# Fitting a minibinder to HicB

The surface in question belongs to the bacterial protein HicB. It takes in exposed strands bearing tyrosines, a neighbouring loop, and a helix that runs from nonpolar side chains to acidic ones. A 72-residue minibinder covers it with two strands and a helix.

Target sequence: MDRYIYVAIFTKENDAYNITFPDLPGCYTYGATIEEAYNMAKEALELHLYGMEEDGDEIPVPIAAESIKINDKNSFTTLIEAYMPLVRSQMLNKAVKKTLTIPKWLNDLAEEHNINFSQLLQDSLKNYLGVYDYKK

Starting binder: MYFRVKFVKDEDGKDKLLIKFRPAGKPSPEIFKIISKENAEEEAKEFLEENNIKDENIVRSLFYAVEELKKR

Structure prediction before any mutation:
Amino acid sequence: MDRYIYVAIFTKENDAYNITFPDLPGCYTYGATIEEAYNMAKEALELHLYGMEEDGDEIPVPIAAESIKINDKNSFTTLIEAYMPLVRSQMLNKAVKKTLTIPKWLNDLAEEHNINFSQLLQDSLKNYLGVYDYKK
Amino acid sequence: MYFRVKFVKDEDGKDKLLIKFRPAGKPSPEIFKIISKENAEEEAKEFLEENNIKDENIVRSLFYAVEELKKR
């Protein structure tokens, strides 16, 4: 199965969010902001499901989101999606070459600062796309 | 870097925590640890130190799992 949607419970403690998945014991993470917490929840779900696939574990049927009762004012739920073909591809970690051109003045300045062009490009792409590199 | 915890049962049906960890870099062998309830916190701390794990999400996730193990 390539696409999964599970409920995550976000619990605010102090200035951070702790994240659990009722259907997936052991799938935990946290984020210091709501945006970080959401990204960490997606990453945690993807990694946990990848591990279950690797181990041949039975992947549980998601609980109905509307049946979850939150009794804590500091907690709320949201749906988190995992797209497993992307995760599996990242775990293979195959490299491809890209040939690019940039203005000479920018290239010369970057070289003076000993910039790793490949790493900078990768970091920028990951940030723009909102993805995590599990093989890093 | 790959980190996963899994709740498992031993032959006697006792709850344990299985840790799977693959450090960053190549080649990085996968590391396994099984943690029992009795000394779960100490075993978790030892695992983090032995593997030089400082990632806050991993650390928090592991100790959260330890507390859940103790409830089982």

All structures here are computed, and so is every verdict on whether binding rises, falls or holds; nothing is measured. Each candidate mutates the template, meaning the best binder so far, and is compared with it.

## 1. F7L

Problem: Does the F7L candidate show higher predicted affinity than the template?

Solution: No, far lower. Phe7, on the binder's first strand, rests against Pro25 in the target's loop. With leucine, the binder cannot be placed reliably. Aromatic rings stack well on proline, so the flat face probably matters. The template stays.

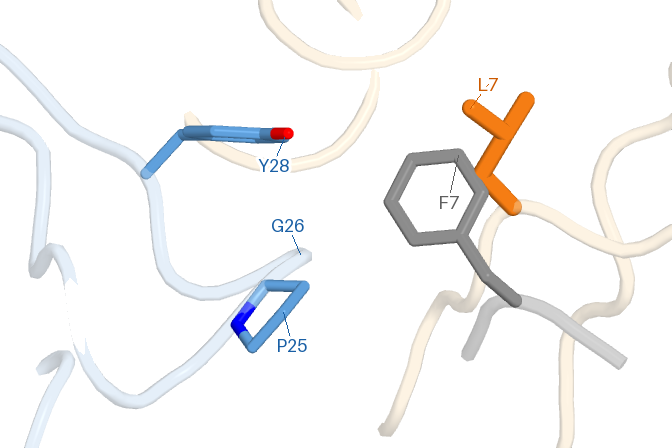
F7L near target Pro25, Gly26 and Tyr28, with the old side chain gray, the new one orange and target residues blue. In every panel, a dashed line is a polar contact in that particular model; the description keeps to bonds found in a majority of the models.

## 2. A24K

Problem: Is A24K predicted to strengthen the binder's hold?

Solution: No, it stays roughly where it was. Ala24, in a binder loop, only grazes target Lys136, and lysine finds no lasting partner. Binder Lys26 gains a salt bridge with target Glu54, to no evident benefit. The mutation is not kept.

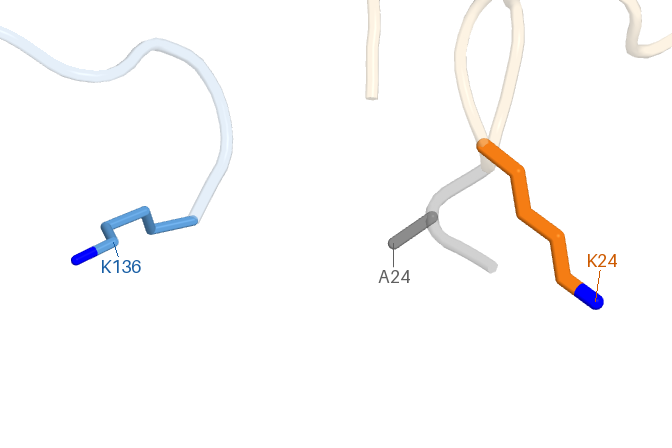
A24K beside target Lys136.

## 3. E68M

Problem: How is the E68M candidate expected to bind compared with the template?

Solution: More weakly, so it is set aside. Glu68, on the binder's second helix, merely brushes target Tyr28, yet with methionine the modelled arrangement becomes uncertain. So faint a contact does not explain the loss.

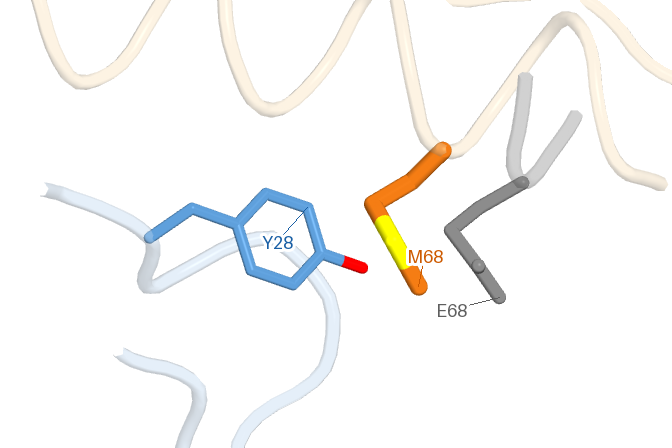
E68M beside target Tyr28.

## 4. Y64I

Problem: Does Y64I leave predicted binding intact?

Solution: No, it impairs it severely. Tyr64, on the same helix, lies across Thr20 and Tyr28 of the target's strands. With isoleucine, no trustworthy complex emerges. A short, branched side chain probably cannot cover that surface as a broad ring does. Tyrosine stays.

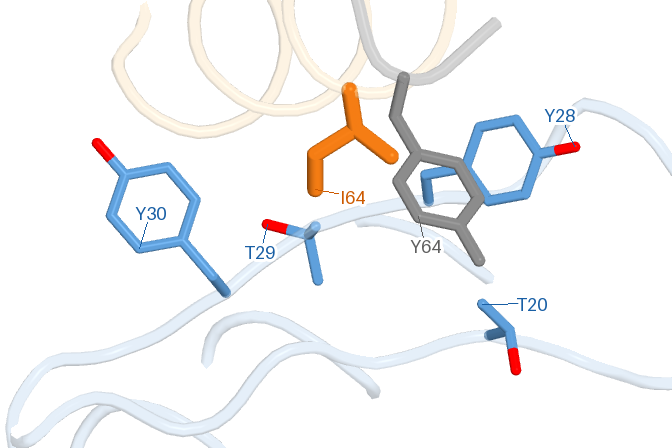
Y64I facing target Thr20, Tyr28, Thr29 and Tyr30.

## 5. S61A

Problem: Would S61A be worth keeping for binding purposes?

Solution: No, predicted binding declines. Ser61, also on the second helix, nestles against target Tyr28 and hydrogen-bonds to its backbone. Alanine lacks the hydroxyl, and the binder's placement becomes doubtful. That bond plausibly anchors the helix to the strand's edge.

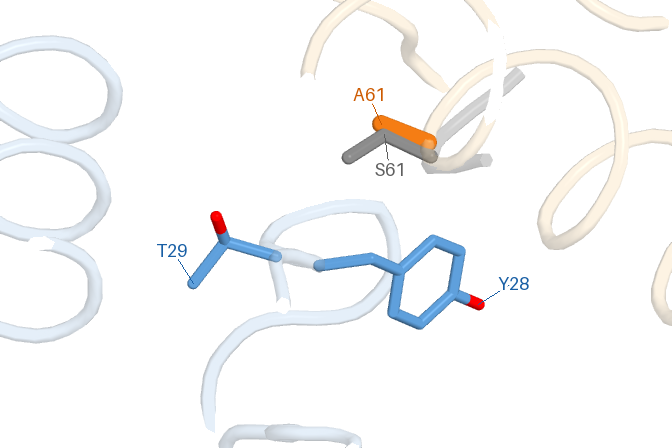
S61A next to target Tyr28 and Thr29.

## 6. F3Y

Problem: Does the F3Y candidate show enhanced affinity in the model?

Solution: Yes, and it becomes the template. Neither ring at this first-strand position keeps steady contact with the target. Elsewhere, binder Arg22 gains a salt bridge with target Glu54. The added hydroxyl may act indirectly, though the contacts do not show how.

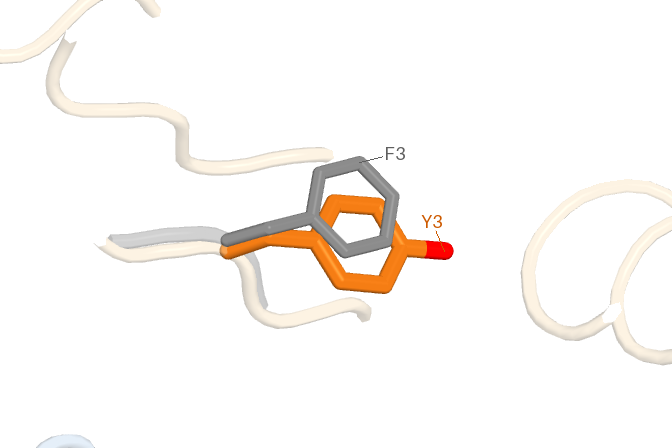
F3Y, with no target residue near enough to be drawn.

## 7. R4L and S61Y

Problem: Are R4L and S61Y together predicted to strengthen binding?

Solution: No, it gets much weaker, and both are dropped. Arg4, on the binder's first strand, lies along target His48, Gly51 and Met52 and forms salt bridges with Asp55 and Asp57. Binder Ser61 bonds to the backbone of target Tyr28. The candidate has no dependable docked position. Leucine gives up the charge and tyrosine may crowd a tight spot, but their effects cannot be separated.

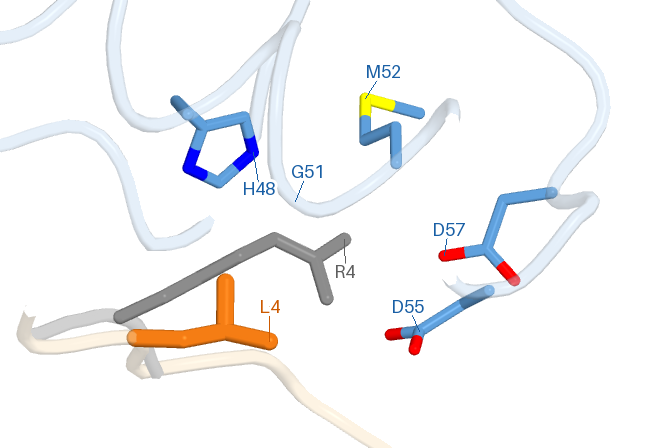
R4L, with the candidate laid onto the earlier pose, near target His48, Gly51, Met52, Asp55 and Asp57.

## 8. G25E and R60I

Problem: How does modelled binding with G25E and R60I compare with the template's?

Solution: It is weaker, so neither is kept. Gly25, in a binder loop, skims target Lys136, while glutamate makes no stable contact. On the second helix, isoleucine leans on target Tyr30 as Arg60 does. Lost loop flexibility or a shorter reach at position 60 could be responsible; the contacts do not decide.

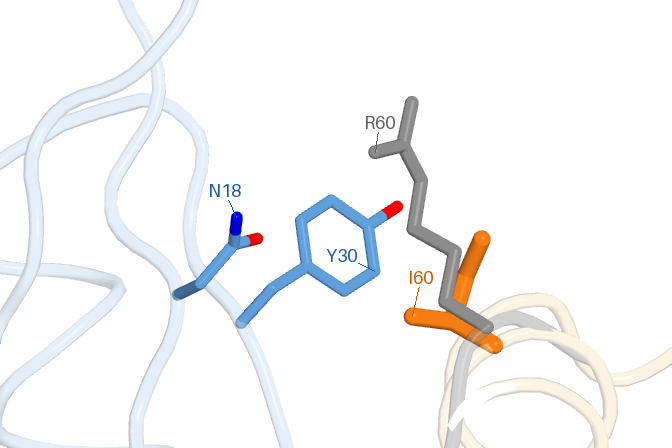
R60I near target Asn18 and Tyr30.

## 9. K20R

Problem: Does K20R preserve predicted binding?

Solution: No, it impairs it. Lys20, on the binder's second strand, forms a salt bridge with target Asp55. Arginine keeps this and adds a hydrogen bond to the backbone of target Gly51, while binder Phe7 gains contact with target Tyr28. These additions leave the decline unexplained, and lysine stays.

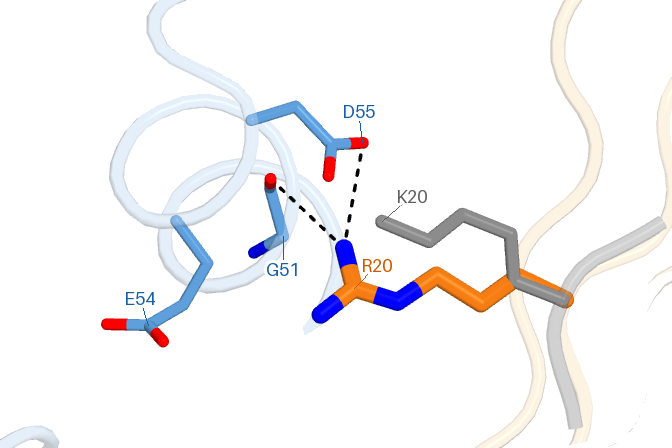
K20R near target Gly51, Glu54 and Asp55.

## 10. Y2F

Problem: If Y2F were adopted, would it be worth keeping?

Solution: Yes, predicted binding improves, and this is the new template. Tyr2, on the binder's first strand, touches Leu47 of the target's helix. Phenylalanine keeps that contact and also meets Tyr50 and Gly51. Without a hydroxyl to accommodate, the ring can presumably settle further into this nonpolar patch, where glycine leaves room.

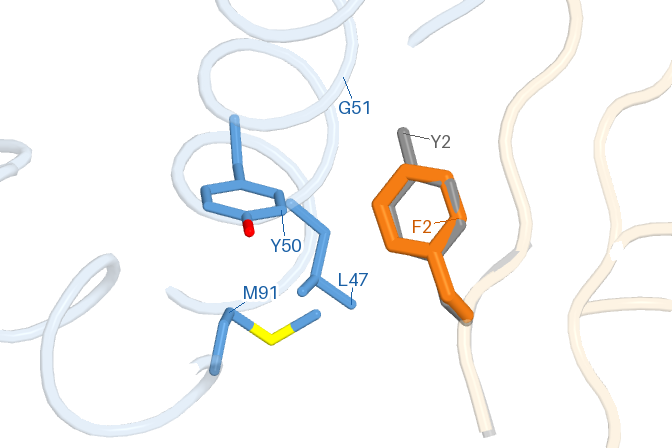
Y2F among target Leu47, Tyr50, Gly51 and Met91.

## 11. R4F and R60F

Problem: Does the candidate with R4F and R60F show enhanced predicted affinity?

Solution: Yes, and both enter the template. Binder Phe4 gives up arginine's salt bridges with target Asp55 and Asp57 but still covers His48, Gly51 and Met52. Binder Lys6 gains a bridge to Asp55 that the previous template lacks. Binder Phe60 extends arginine's contact with target Tyr30 to Asn18 and Thr29. Flat rings seem to suit these surfaces, although neither mutation can be credited alone.

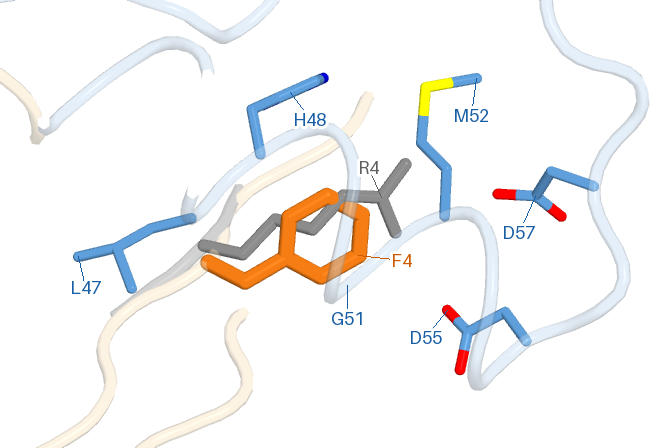
R4F near target Leu47, His48, Gly51, Met52, Asp55 and Asp57.

## 12. K20R

Problem: Is K20R expected to strengthen the hold of the current template?

Solution: No, binding stays about the same. Binder Lys20 now bridges both Glu54 and Asp55 of the target. Arginine does likewise, packs against them and bonds to the backbone of Gly51. Positive charge may be what counts, though candidate 9 shows that the swap's effect depends on the surrounding design. Lysine remains.

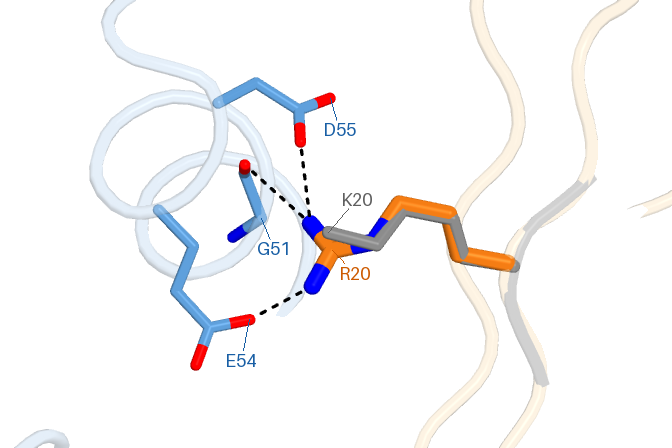
K20R in the updated template, near target Gly51, Glu54 and Asp55.

## 13. Y3N and F60Y

Problem: How is the candidate with Y3N and F60Y predicted to bind relative to the template?

Solution: Far more weakly, so both are discarded. Binder Asn3, like Tyr3, only grazes target Leu47. Binder Tyr60 keeps phenylalanine's packing and adds a hydrogen bond to target Asn18. Elsewhere, binder Lys20 loses its bridge to target Glu54, Glu56 its packing on target Tyr30, and Ser61 its bond to target Tyr28. Asparagine may unsettle the binder's strand, or the hydroxyl may shift its helix; either could contribute.

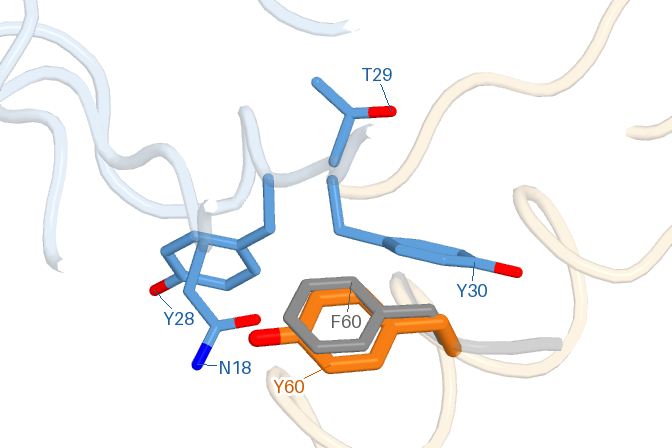
F60Y facing target Asn18, Tyr28, Thr29 and Tyr30.

## 14. E56R

Problem: Does E56R leave computed binding intact?

Solution: Yes, essentially untouched. Glu56, on the binder's second helix, both packs against and hydrogen-bonds to target Tyr30. Arginine retains only the packing, suggesting that neither the bond nor the negative charge is essential. The template keeps glutamate.

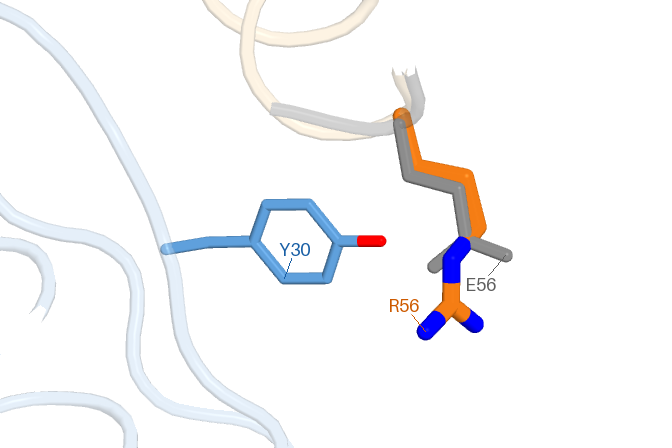
E56R beside target Tyr30.

## 15. K20V and R72Q

Problem: Would K20V and R72Q be worth adopting together?

Solution: No, predicted binding falls sharply. Binder Lys20 pairs with target Glu54 and Asp55, whereas Arg72, at the binder's end, scarcely reaches target Pro25. The candidate's position on the target is unresolved. Short, uncharged valine cannot form salt bridges and is the likelier cause, but it is not tested alone.

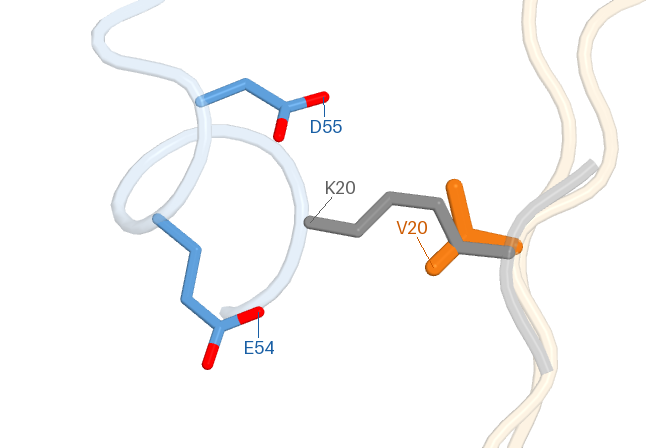
K20V, with the candidate laid onto the earlier pose, near target Glu54 and Asp55.

## 16. F2I

Problem: Does the F2I candidate show greater predicted affinity than the template?

Solution: No, it is diminished. Binder Phe2 spans target Leu47, Tyr50 and Gly51. Isoleucine keeps Tyr50 and picks up Met91 but loses the other two, and binder Lys20 loses its bridge to target Glu54. The patch appears to reward a ring's shape as well as nonpolar character. Phenylalanine stays.

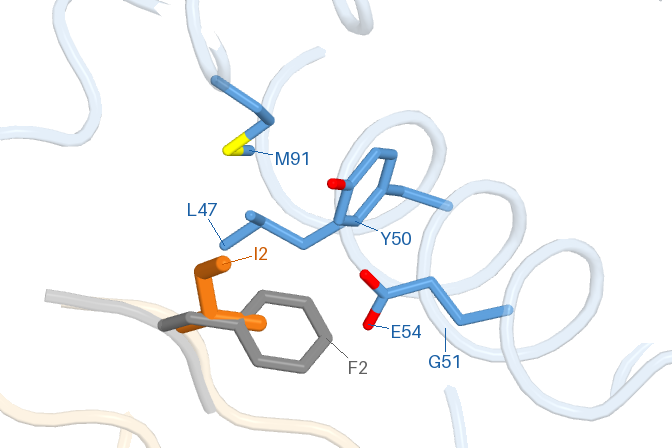
F2I among target Leu47, Tyr50, Gly51, Glu54 and Met91.

## What HicB asks of a binder

The best design is candidate 11, carrying Y2F, F3Y, R4F and R60F. It is predicted to bind far better than the starting binder, with a confidently modelled interface.

Final binder: MFYFVKFVKDEDGKDKLLIKFRPAGKPSPEIFKIISKENAEEEAKEFLEENNIKDENIVFSLFYAVEELKKR

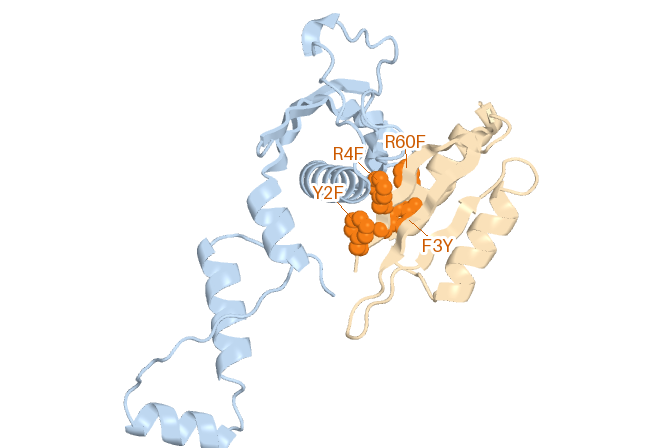
The whole final complex, with the target pale blue, the binder pale orange and side chains that differ from the start as orange spheres.

On the target's helix, the predictions favor flat, nonpolar rings: binder Phe2 over Leu47, Tyr50 and Gly51, and Phe4 over His48, Gly51 and Met52. Positive side chains on binder Lys6, Lys20 and Arg22 meet the target's acidic Glu54, Asp55 and Asp57. Binder Phe7 covers target Pro25, and tyrosine is preferred at binder position 3 despite hardly touching the target.

Along the target's strands, they favor rings at binder positions 60 and 64, with a small hydroxyl-bearing serine at 61 to reach the backbone of target Tyr28. Binder Asn57, never varied, hydrogen-bonds to target Thr29 and the backbone of Tyr30. Binder positions 24 and 56 tolerate the positive residues tried.

The predictions argue against branched aliphatic replacements for the rings at binder positions 2, 7 and 64, against losing the hydroxyl at 61, against methionine at 68 and, less certainly, against removing the charge at 20. An extra hydrogen bond alone does not promise tighter predicted binding.